User: An arginine sits just past two consecutive prolines at the site I want to bind, on an HTH hxlR-type domain-containing protein. My binder is a 94-residue minibinder.

Target sequence: MDVKNSCDDPCPIARSLAVAGDAWSILILRDAHAGIARFDQFRKSLGIAPTMLTRRLAALTEEGLLEKRRYSEHPPREEYLLTAAGRDFLPVLFMIGAWGRQYRGGGKLTRFFDAQTGTEIKAVAVDEITGAKIGTRPMRIVTPDES

Starting binder sequence: GEIEELEEEGEENENEVILKLEEDGMEFYAALNKNTKHVSLNVIMDGDLQESVDADASELASEEEIESKSPEELAKLLLRRFADKQKEKMKPYR

Modelled complex:
């Protein structure tokens, strides 16, 4: 299936959504970062229909966020492991979570701690150059036609 | 076993027929798009996906079968054919 409209879009957000823009793909990546790698583990964790899970795992694999690894030959069995690109999605998941904690919070929520320091991780996005939190300084948008 | 139609909440259950069949220790699933007639077929054994087919129904059924059957009937036909074929292929490993 051709996703030209999103993959060819000059907007990097739109390109990302073409790969990971549905709830199941995001939740699969969350579970993969939590160490889930096998089909039945994803099924159990998500309550997702097997046909949908198959489609999403295949798409994430084709797009290079997961890779399949055979761990049994008889019968054939496979795991879905994060690639470098898939591992680099973790900060995106943390920012989604930070927003959700702020604006969709309530009750007990999952907490993440730095394993070395024992301190809770509080995710924030900053501009690498200025050090400023994203959203606190004026922004100008330039599209390819204007550069 | 009997073919069971699954009801899933969300956007896909309006556009797809989703079926489940359990036989001989295997779970078989079909999802047929009512409009495009694209079908996904899966077999799961021991919690692992063993085989996955994504195809247009025209690759798996005759034009007559496609034209004469409702989407539900077509999905059941394709699921039964897939399951029978998989049972032959998945003889116990020794």
């Amino acid at each position: 299936m051709d996703v030209k409209n999103s993959c060819d879009d000059p907007c990097p957000i739109a390109r990302s959504l073409a790969v990971a823009g549905d709830a199941w793909s995001i939740l699969i990546l969350r579970d993969a970062h939590a160490g889930i790698a096998r089909f039945d583990q994803f099924r159990k964790s998500l309550g997702i229909a097997p046909t949908m899970l198959t489609r999403r795992l295949a798409a994430l694999t084709e797009e290079g966020l997961l890779e399949k690894r055979r761990y049994s030959e008889h019968p054939p069995r496979e795991e879905y492991l994060l690639t470098a690109a898939g591992r680099d999605f973790l900060p995106v998941l943390f920012m989604i979570g930070a927003w959700g904690r702020q604006y969709r919070g309530g009750g007990k929520l999952t907490r993440f701690f730095d394993a070395q320091t024992g301190t809770e991780i509080k995710a924030v996005a900053v501009d690498e150059i200025t050090g400023a939190k994203i959203g606190t300084r004026p922004m100008r948008i330039v599209t390819p036609d204007e550069s | 076993g009997e073919i069971e139609e699954l009801e899933e909440e969300g956007e896909e259950n309006e556009n797809e027929v989703i079926l489940k069949l359990e036989e001989d220790g295997m779970e078989f699933y079909a999802a047929l798009n009512k409009n495009t007639k694209h079908v996904s077929l899966n077999v799961i054994m021991d919690g692992d996906l063993q085989e996955s087919v994504d195809a247009d129904a025209s690759e798996l059924a005759s034009e007559e079968e496609i034209e004469s059957k409702s989407p539900e009937e077509l999905a059941k036909l394709l699921l039964r054919r897939f399951a029978d074929k998989q049972k032959e292929k998945m003889k116990p490993y020794r």

How do the two meet?

Expert: That arginine is the target's Arg77, on a strand following the loop that holds Pro75 and Pro76. Target helices supply Phe39, Arg43, Pro50, Thr51, Thr54 and Arg55, and the binder meets this surface mainly with its strands. All structures and outcomes here are computed, not measured. Each mutant is compared with the parent sequence, meaning the best design so far.

User: Is the Asp48 to Gln mutant, on the binder's fourth strand, worth synthesizing for tighter binding?

Expert: Probably not; predicted binding looks unchanged. Asp48 hydrogen-bonds to the target's Tyr71 and lies against Arg77, forming a salt bridge. Gln loses the bridge but keeps the hydrogen bond and packing, suggesting that the negative charge is dispensable. The parent sequence stays.

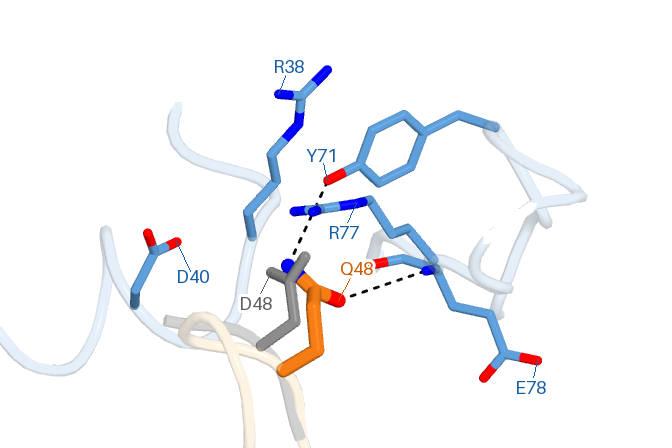
Binder Asp48 to Gln, with the old side chain gray, the new one orange, and target residues including Asp40, Tyr71 and Arg77 blue. Here and below, any dashes link polar atoms that lie close in one sampled model; the text follows the consensus of the predictions, so the two can differ.

User: Is binding diminished by Ala30 to Phe, on the binder's second strand?

Expert: Yes, it is predicted to be diminished. Ala30 only grazes the target's Thr51, and the mutant has no reliable placement, so contacts cannot explain the loss. The large ring may simply lack room.

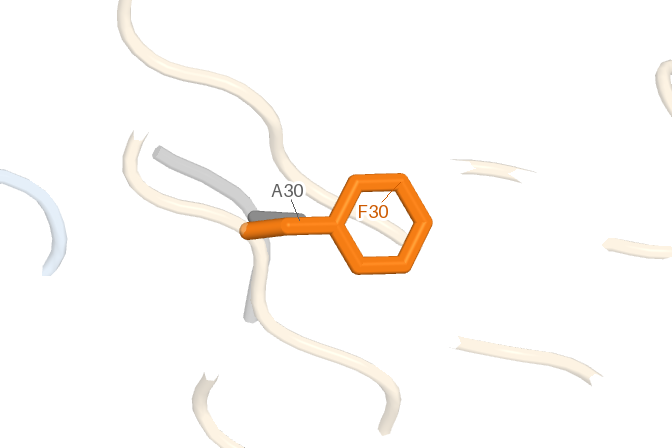
Binder Ala30 to Phe, with no target residue near enough to be drawn.

User: What verdict would you give binder Asp48 to Lys?

Expert: Unfavourable; predicted binding goes down. How this mutant sits on the target is uncertain, but Lys puts a positive charge where Asp pairs with the target's Arg77. Since neutral Gln is tolerated, repulsion is a likelier cause than the missing salt bridge alone.

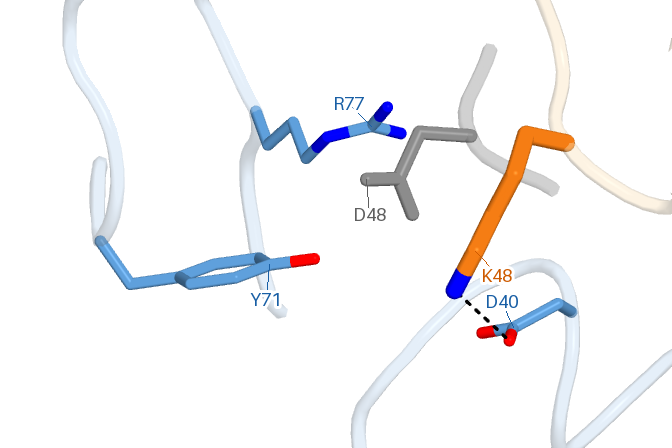
Binder Asp48 to Lys, with target Asp40, Tyr71 and Arg77.

User: Does Glu12 to Gln, in a binder loop, strengthen the hold on the target?

Expert: No, modelled binding stays roughly where it was. Gln still rests on the target's Met52 but gives up the salt bridge to Arg56, which apparently contributes little. Elsewhere, binder Tyr93 loses touch with target His74 and Pro75. The mutation is not kept.

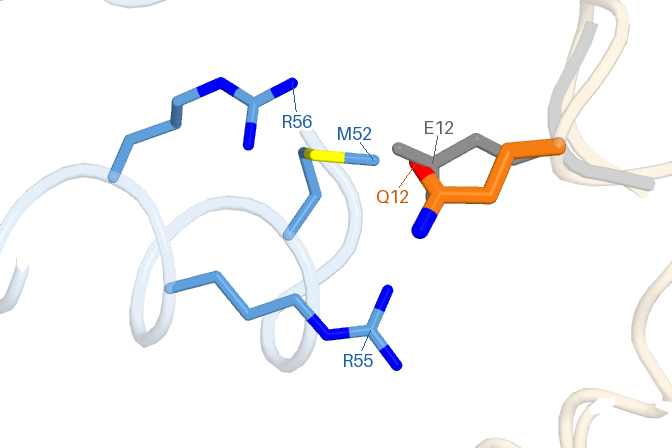
Binder Glu12 to Gln, with target Met52, Arg55 and Arg56.

User: Is a binder combining Glu12 to Arg with Glu16 to Gly, on the first strand, worth making?

Expert: No, it is predicted to bind worse. The glutamates pair with the target's Arg56 and Arg55 respectively, and no dependable arrangement emerges for the mutant. Charge repulsion, lost salt bridges or a strand loosened by glycine could each contribute.

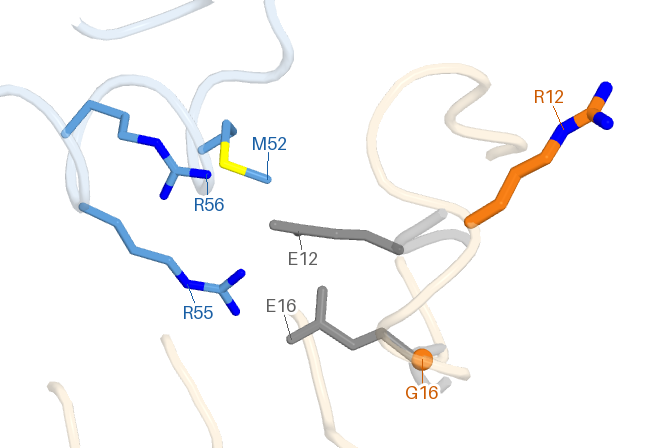
Binder Glu12 to Arg and Glu16 to Gly, overlaid on the parent's pose, with target Met52, Arg55 and Arg56.

User: Does Ala31 to Ile, on the binder's second strand, diminish binding?

Expert: Yes, predicted binding falls sharply. The small methyl group of Ala31 sits against the target's Thr51. The mutant cannot be placed with confidence, so crowding by the bulkier, branched Ile is only an inference.

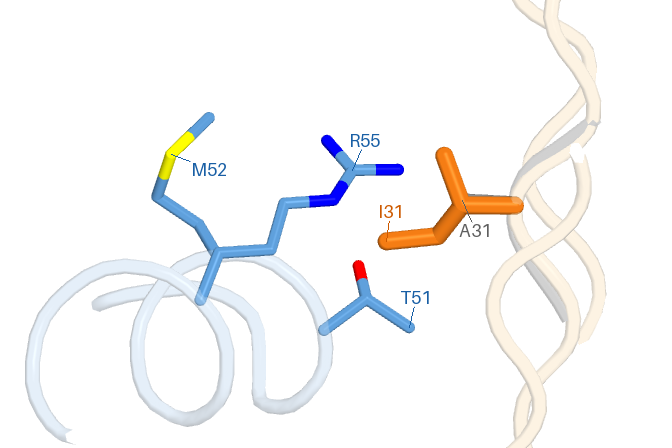
Binder Ala31 to Ile, overlaid on the parent's pose, with target Thr51, Met52 and Arg55.

User: What is your verdict on Gln50 to Met, on the binder's fourth strand?

Expert: Very favourable; predicted binding goes up by a large margin. Gln barely reaches the target's Pro75 and Pro76, whereas Met settles against Pro75 and Arg77. Its flexible, nonpolar chain plausibly suits the proline ring and the arginine's hydrocarbon stem. Binder Met45 also gains a backbone hydrogen bond to Arg77, and binder Asp48 now presses against target Tyr71. This mutant becomes the parent sequence.

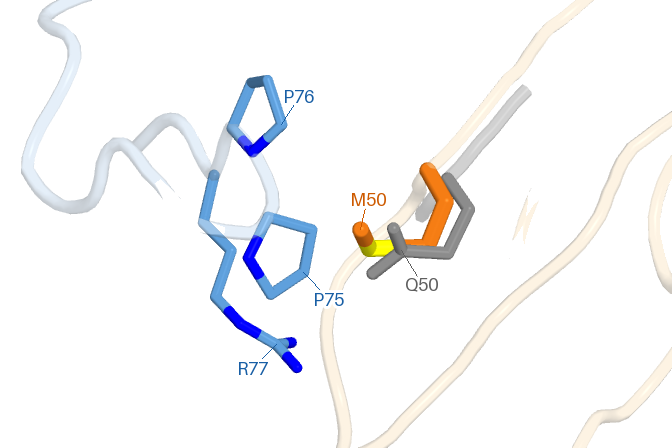
Binder Gln50 to Met, with target Pro75, Pro76 and Arg77.

User: Do Glu27 to Trp and Tyr29 to Trp, together on the second strand, strengthen the binder's hold?

Expert: No, computed binding gets weaker. In the parent sequence both residues engage the target's Arg43, Glu27 by a salt bridge and Tyr29 by a hydrogen bond, and Tyr29 also covers target Pro50 and Thr51. Trp27 finds no lasting partner, and Trp29 keeps only Pro50. Releasing Arg43 may be the cost, though neither mutation can be blamed alone.

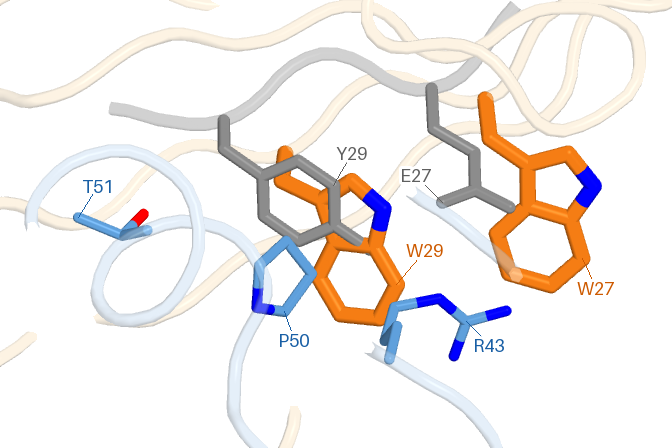
Binder Glu27 to Trp and Tyr29 to Trp, with target Arg43, Pro50 and Thr51.

User: Would you synthesize a binder with Tyr29 to Phe plus Ala31 to Val?

Expert: No, it is expected to bind worse. Phe stays on the target's Pro50 but leaves Thr51, and it lacks the hydroxyl that bonds to Arg43. Val touches Thr51 just as Ala does. The missing hydroxyl could matter, as could extra bulk at position 31, given the Ile result.

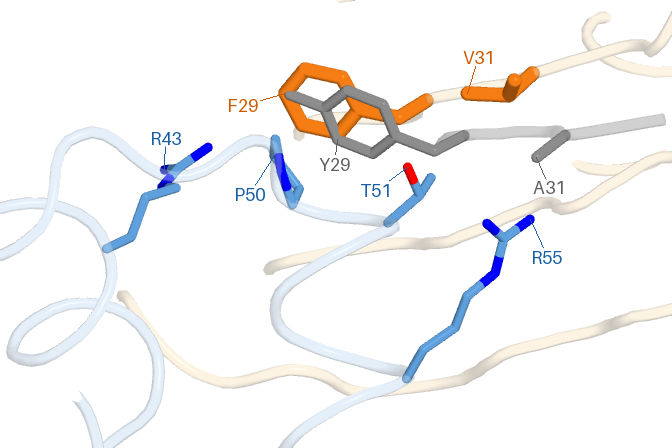
Binder Tyr29 to Phe and Ala31 to Val, with target Arg43, Pro50, Thr51 and Arg55.

User: Is binding diminished with Ile44 to Lys, on the binder's third strand?

Expert: Yes, severely, according to the prediction. Ile44 nestles against the target's Phe39 and Pro50, while the mutant has no well-defined binding position. That nonpolar patch probably offers nothing to compensate for burying a charge.

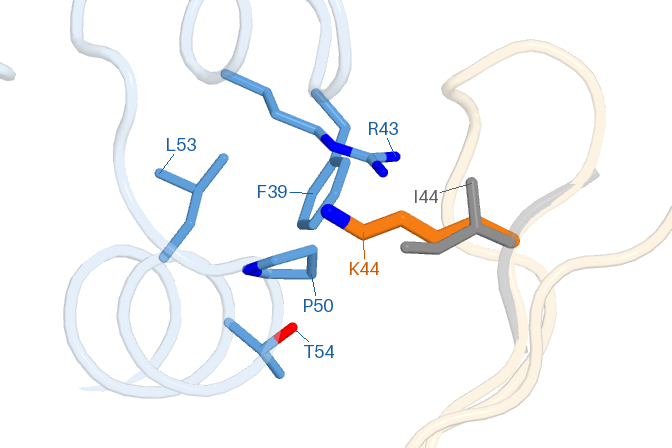
Binder Ile44 to Lys, overlaid on the parent's pose, with target residues including Phe39, Arg43 and Pro50.

User: How would you judge binder Asp48 to Glu?

Expert: Unfavourable; modelled binding goes down. Glu hydrogen-bonds to the backbone of the target's Phe39 in place of Asp's contacts with Tyr71 and Arg77, and binder Met45 loses its backbone bond to Arg77. Length alone is a doubtful explanation, because the equally long Gln is tolerated, although in the starting sequence.

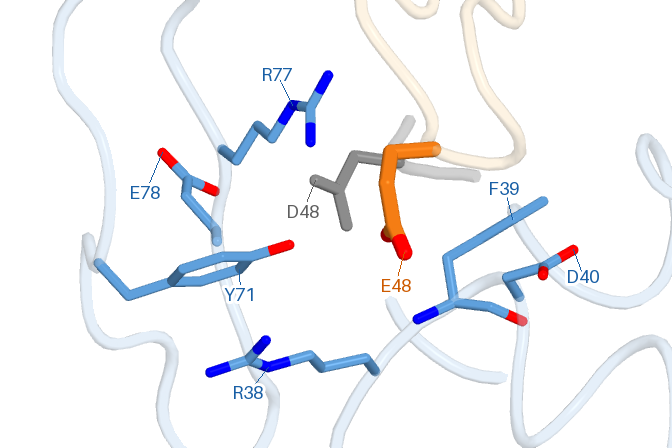
Binder Asp48 to Glu, with target residues including Phe39, Tyr71 and Arg77.

User: Does Met50 to Ala tighten the binder's grip?

Expert: No, predicted binding gets much weaker. Ala makes no consistent contact where Met lies on the target's Pro75 and Arg77. The binder also loses the Met45 backbone bond and the Asp48 packing that came with Met50, suggesting that the long side chain steadies its neighbours too.

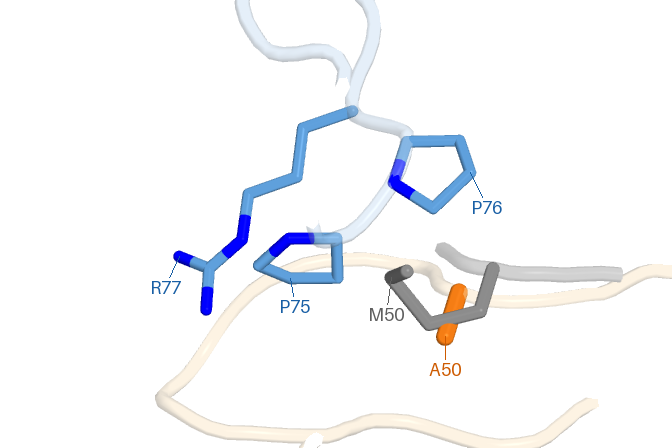
Binder Met50 to Ala, with target Pro75, Pro76 and Arg77.

User: Is binder Ile44 to Met, with Asp46 to Phe in the following loop, worth synthesizing?

Expert: No, it is predicted to bind far worse. The pair alters the side chain resting on the target's Phe39 and Pro50 and removes an acid that bridges to Arg77. Without a trustworthy structure for the mutant, or either mutation alone, the cause remains open.

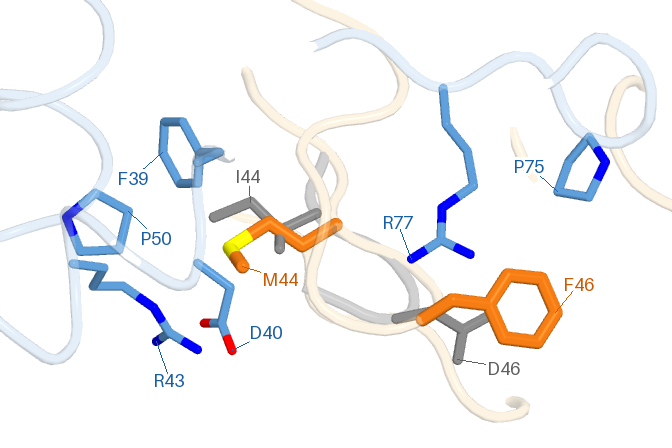
Binder Ile44 to Met and Asp46 to Phe, with target residues including Phe39, Pro50 and Arg77.

User: Does binder Met50 to Asp diminish binding?

Expert: Yes, the computed loss is large. Despite its opposite charge, Asp only brushes the target's Arg77, and Met's contact with Pro75 disappears. Binder Asp48 stops packing against target Tyr71, and binder Tyr93 leaves target His74 and Pro75. Alongside Gln and Ala, this suggests that position 50 needs both reach and nonpolar character.

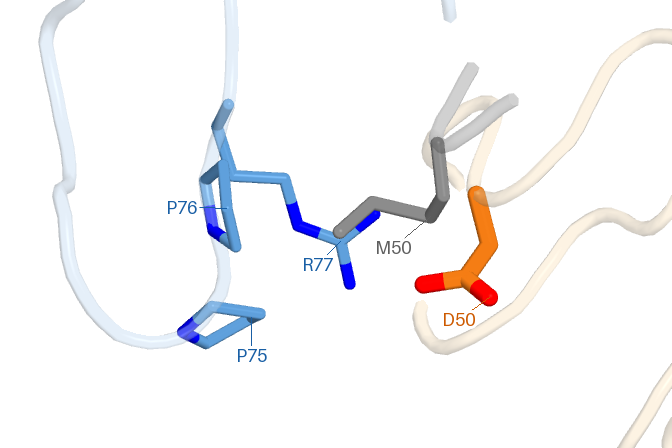
Binder Met50 to Asp, with target Pro75, Pro76 and Arg77.

User: What verdict does Asn42 to Phe get, on the binder's third strand?

Expert: Favourable; predicted binding goes up. Asn touches only the target's Thr54, while Phe spans Pro50, Thr51 and Thr54, whose ring and methyl groups likely suit an aromatic face. Binder Glu8 gains contact with target Ala49 and a hydrogen bond to Thr51, although binder Ala31 comes off Thr51 and binder Ile44 off Pro50. Phe42 joins Met50 in the parent sequence.

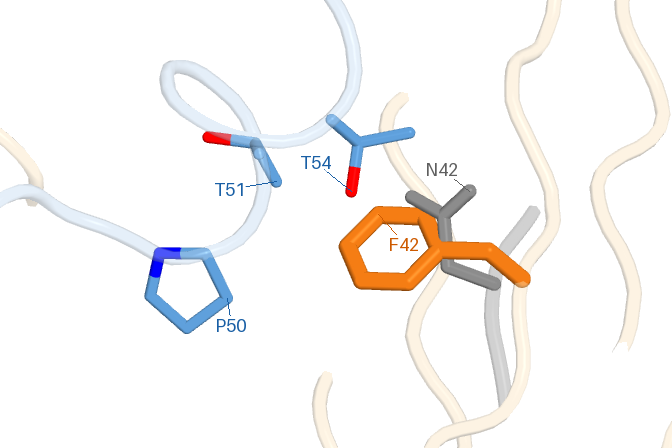
Binder Asn42 to Phe, with target Pro50, Thr51 and Thr54.

User: Do Ser40 to Leu and Met45 to Trp, together on the third strand, strengthen the binder's hold?

Expert: Yes, they are predicted to strengthen it. Ser40 scarcely meets the target's Arg55 in the parent sequence, whereas Leu lies against Thr54 and Arg55. Trp45 keeps the backbone bond to target Arg77 and adds packing on Pro75, which binder Met90 relinquishes. Wider nonpolar coverage probably helps, but the credit cannot be divided. Both mutations are kept.

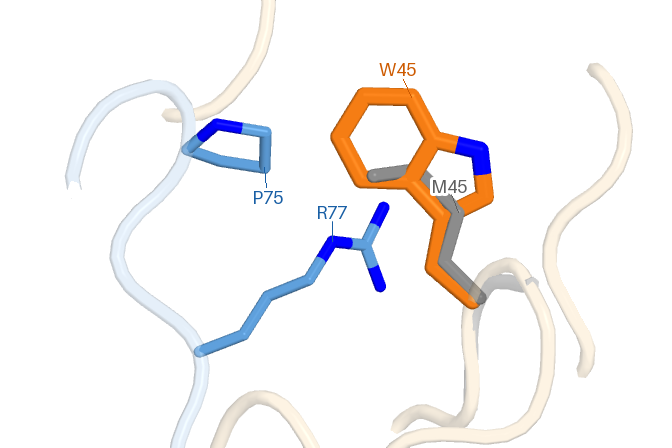
Binder Met45 to Trp, with target Pro75 and Arg77.

User: Which design is best overall?

Expert: The binder carrying Ser40 to Leu, Asn42 to Phe, Met45 to Trp and Gln50 to Met. It is predicted to bind far better than the starting design, with a confidently modelled interface.

Final binder sequence: GEIEELEEEGEENENEVILKLEEDGMEFYAALNKNTKHVLLFVIWDGDLMESVDADASELASEEEIESKSPEELAKLLLRRFADKQKEKMKPYR

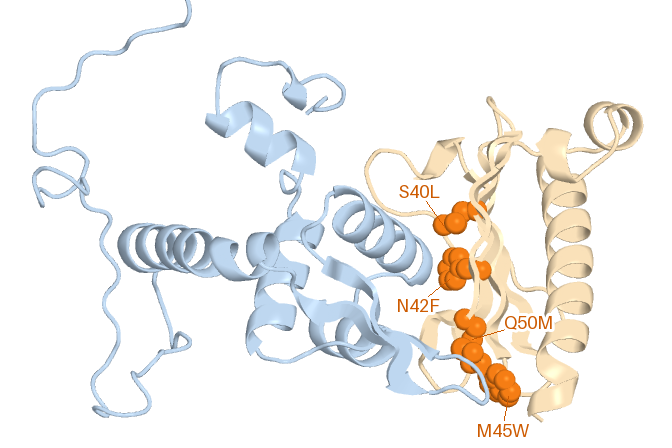
The whole final complex, with the target pale blue, the binder pale orange, and side chains that differ from the start as orange spheres.

User: What does this target want from a binder?

Expert: The predictions favour sizeable nonpolar side chains on the binder's third and fourth strands. The clearest cases are Met50 on the target's Pro75 and Arg77, Phe42 across its Pro50, Thr51 and Thr54, and Ile44 on its Phe39. Binder Leu40 and Trp45 are supported as a pair.

Around these, they favour retaining polar partners: binder Glu27 and Tyr29 for target Arg43, binder Glu16 for target Arg55, and binder Asp46 and Asp48 for target Arg77. Of these positions, only 48 is tested alone, and there keeping contact with target Tyr71 and Arg77 seems to matter more than carrying a negative charge.

On the binder, the predictions argue against Lys at 44 or 48, Glu at 48, a short or polar side chain at 50, and bulky replacements for Ala30 or Ala31.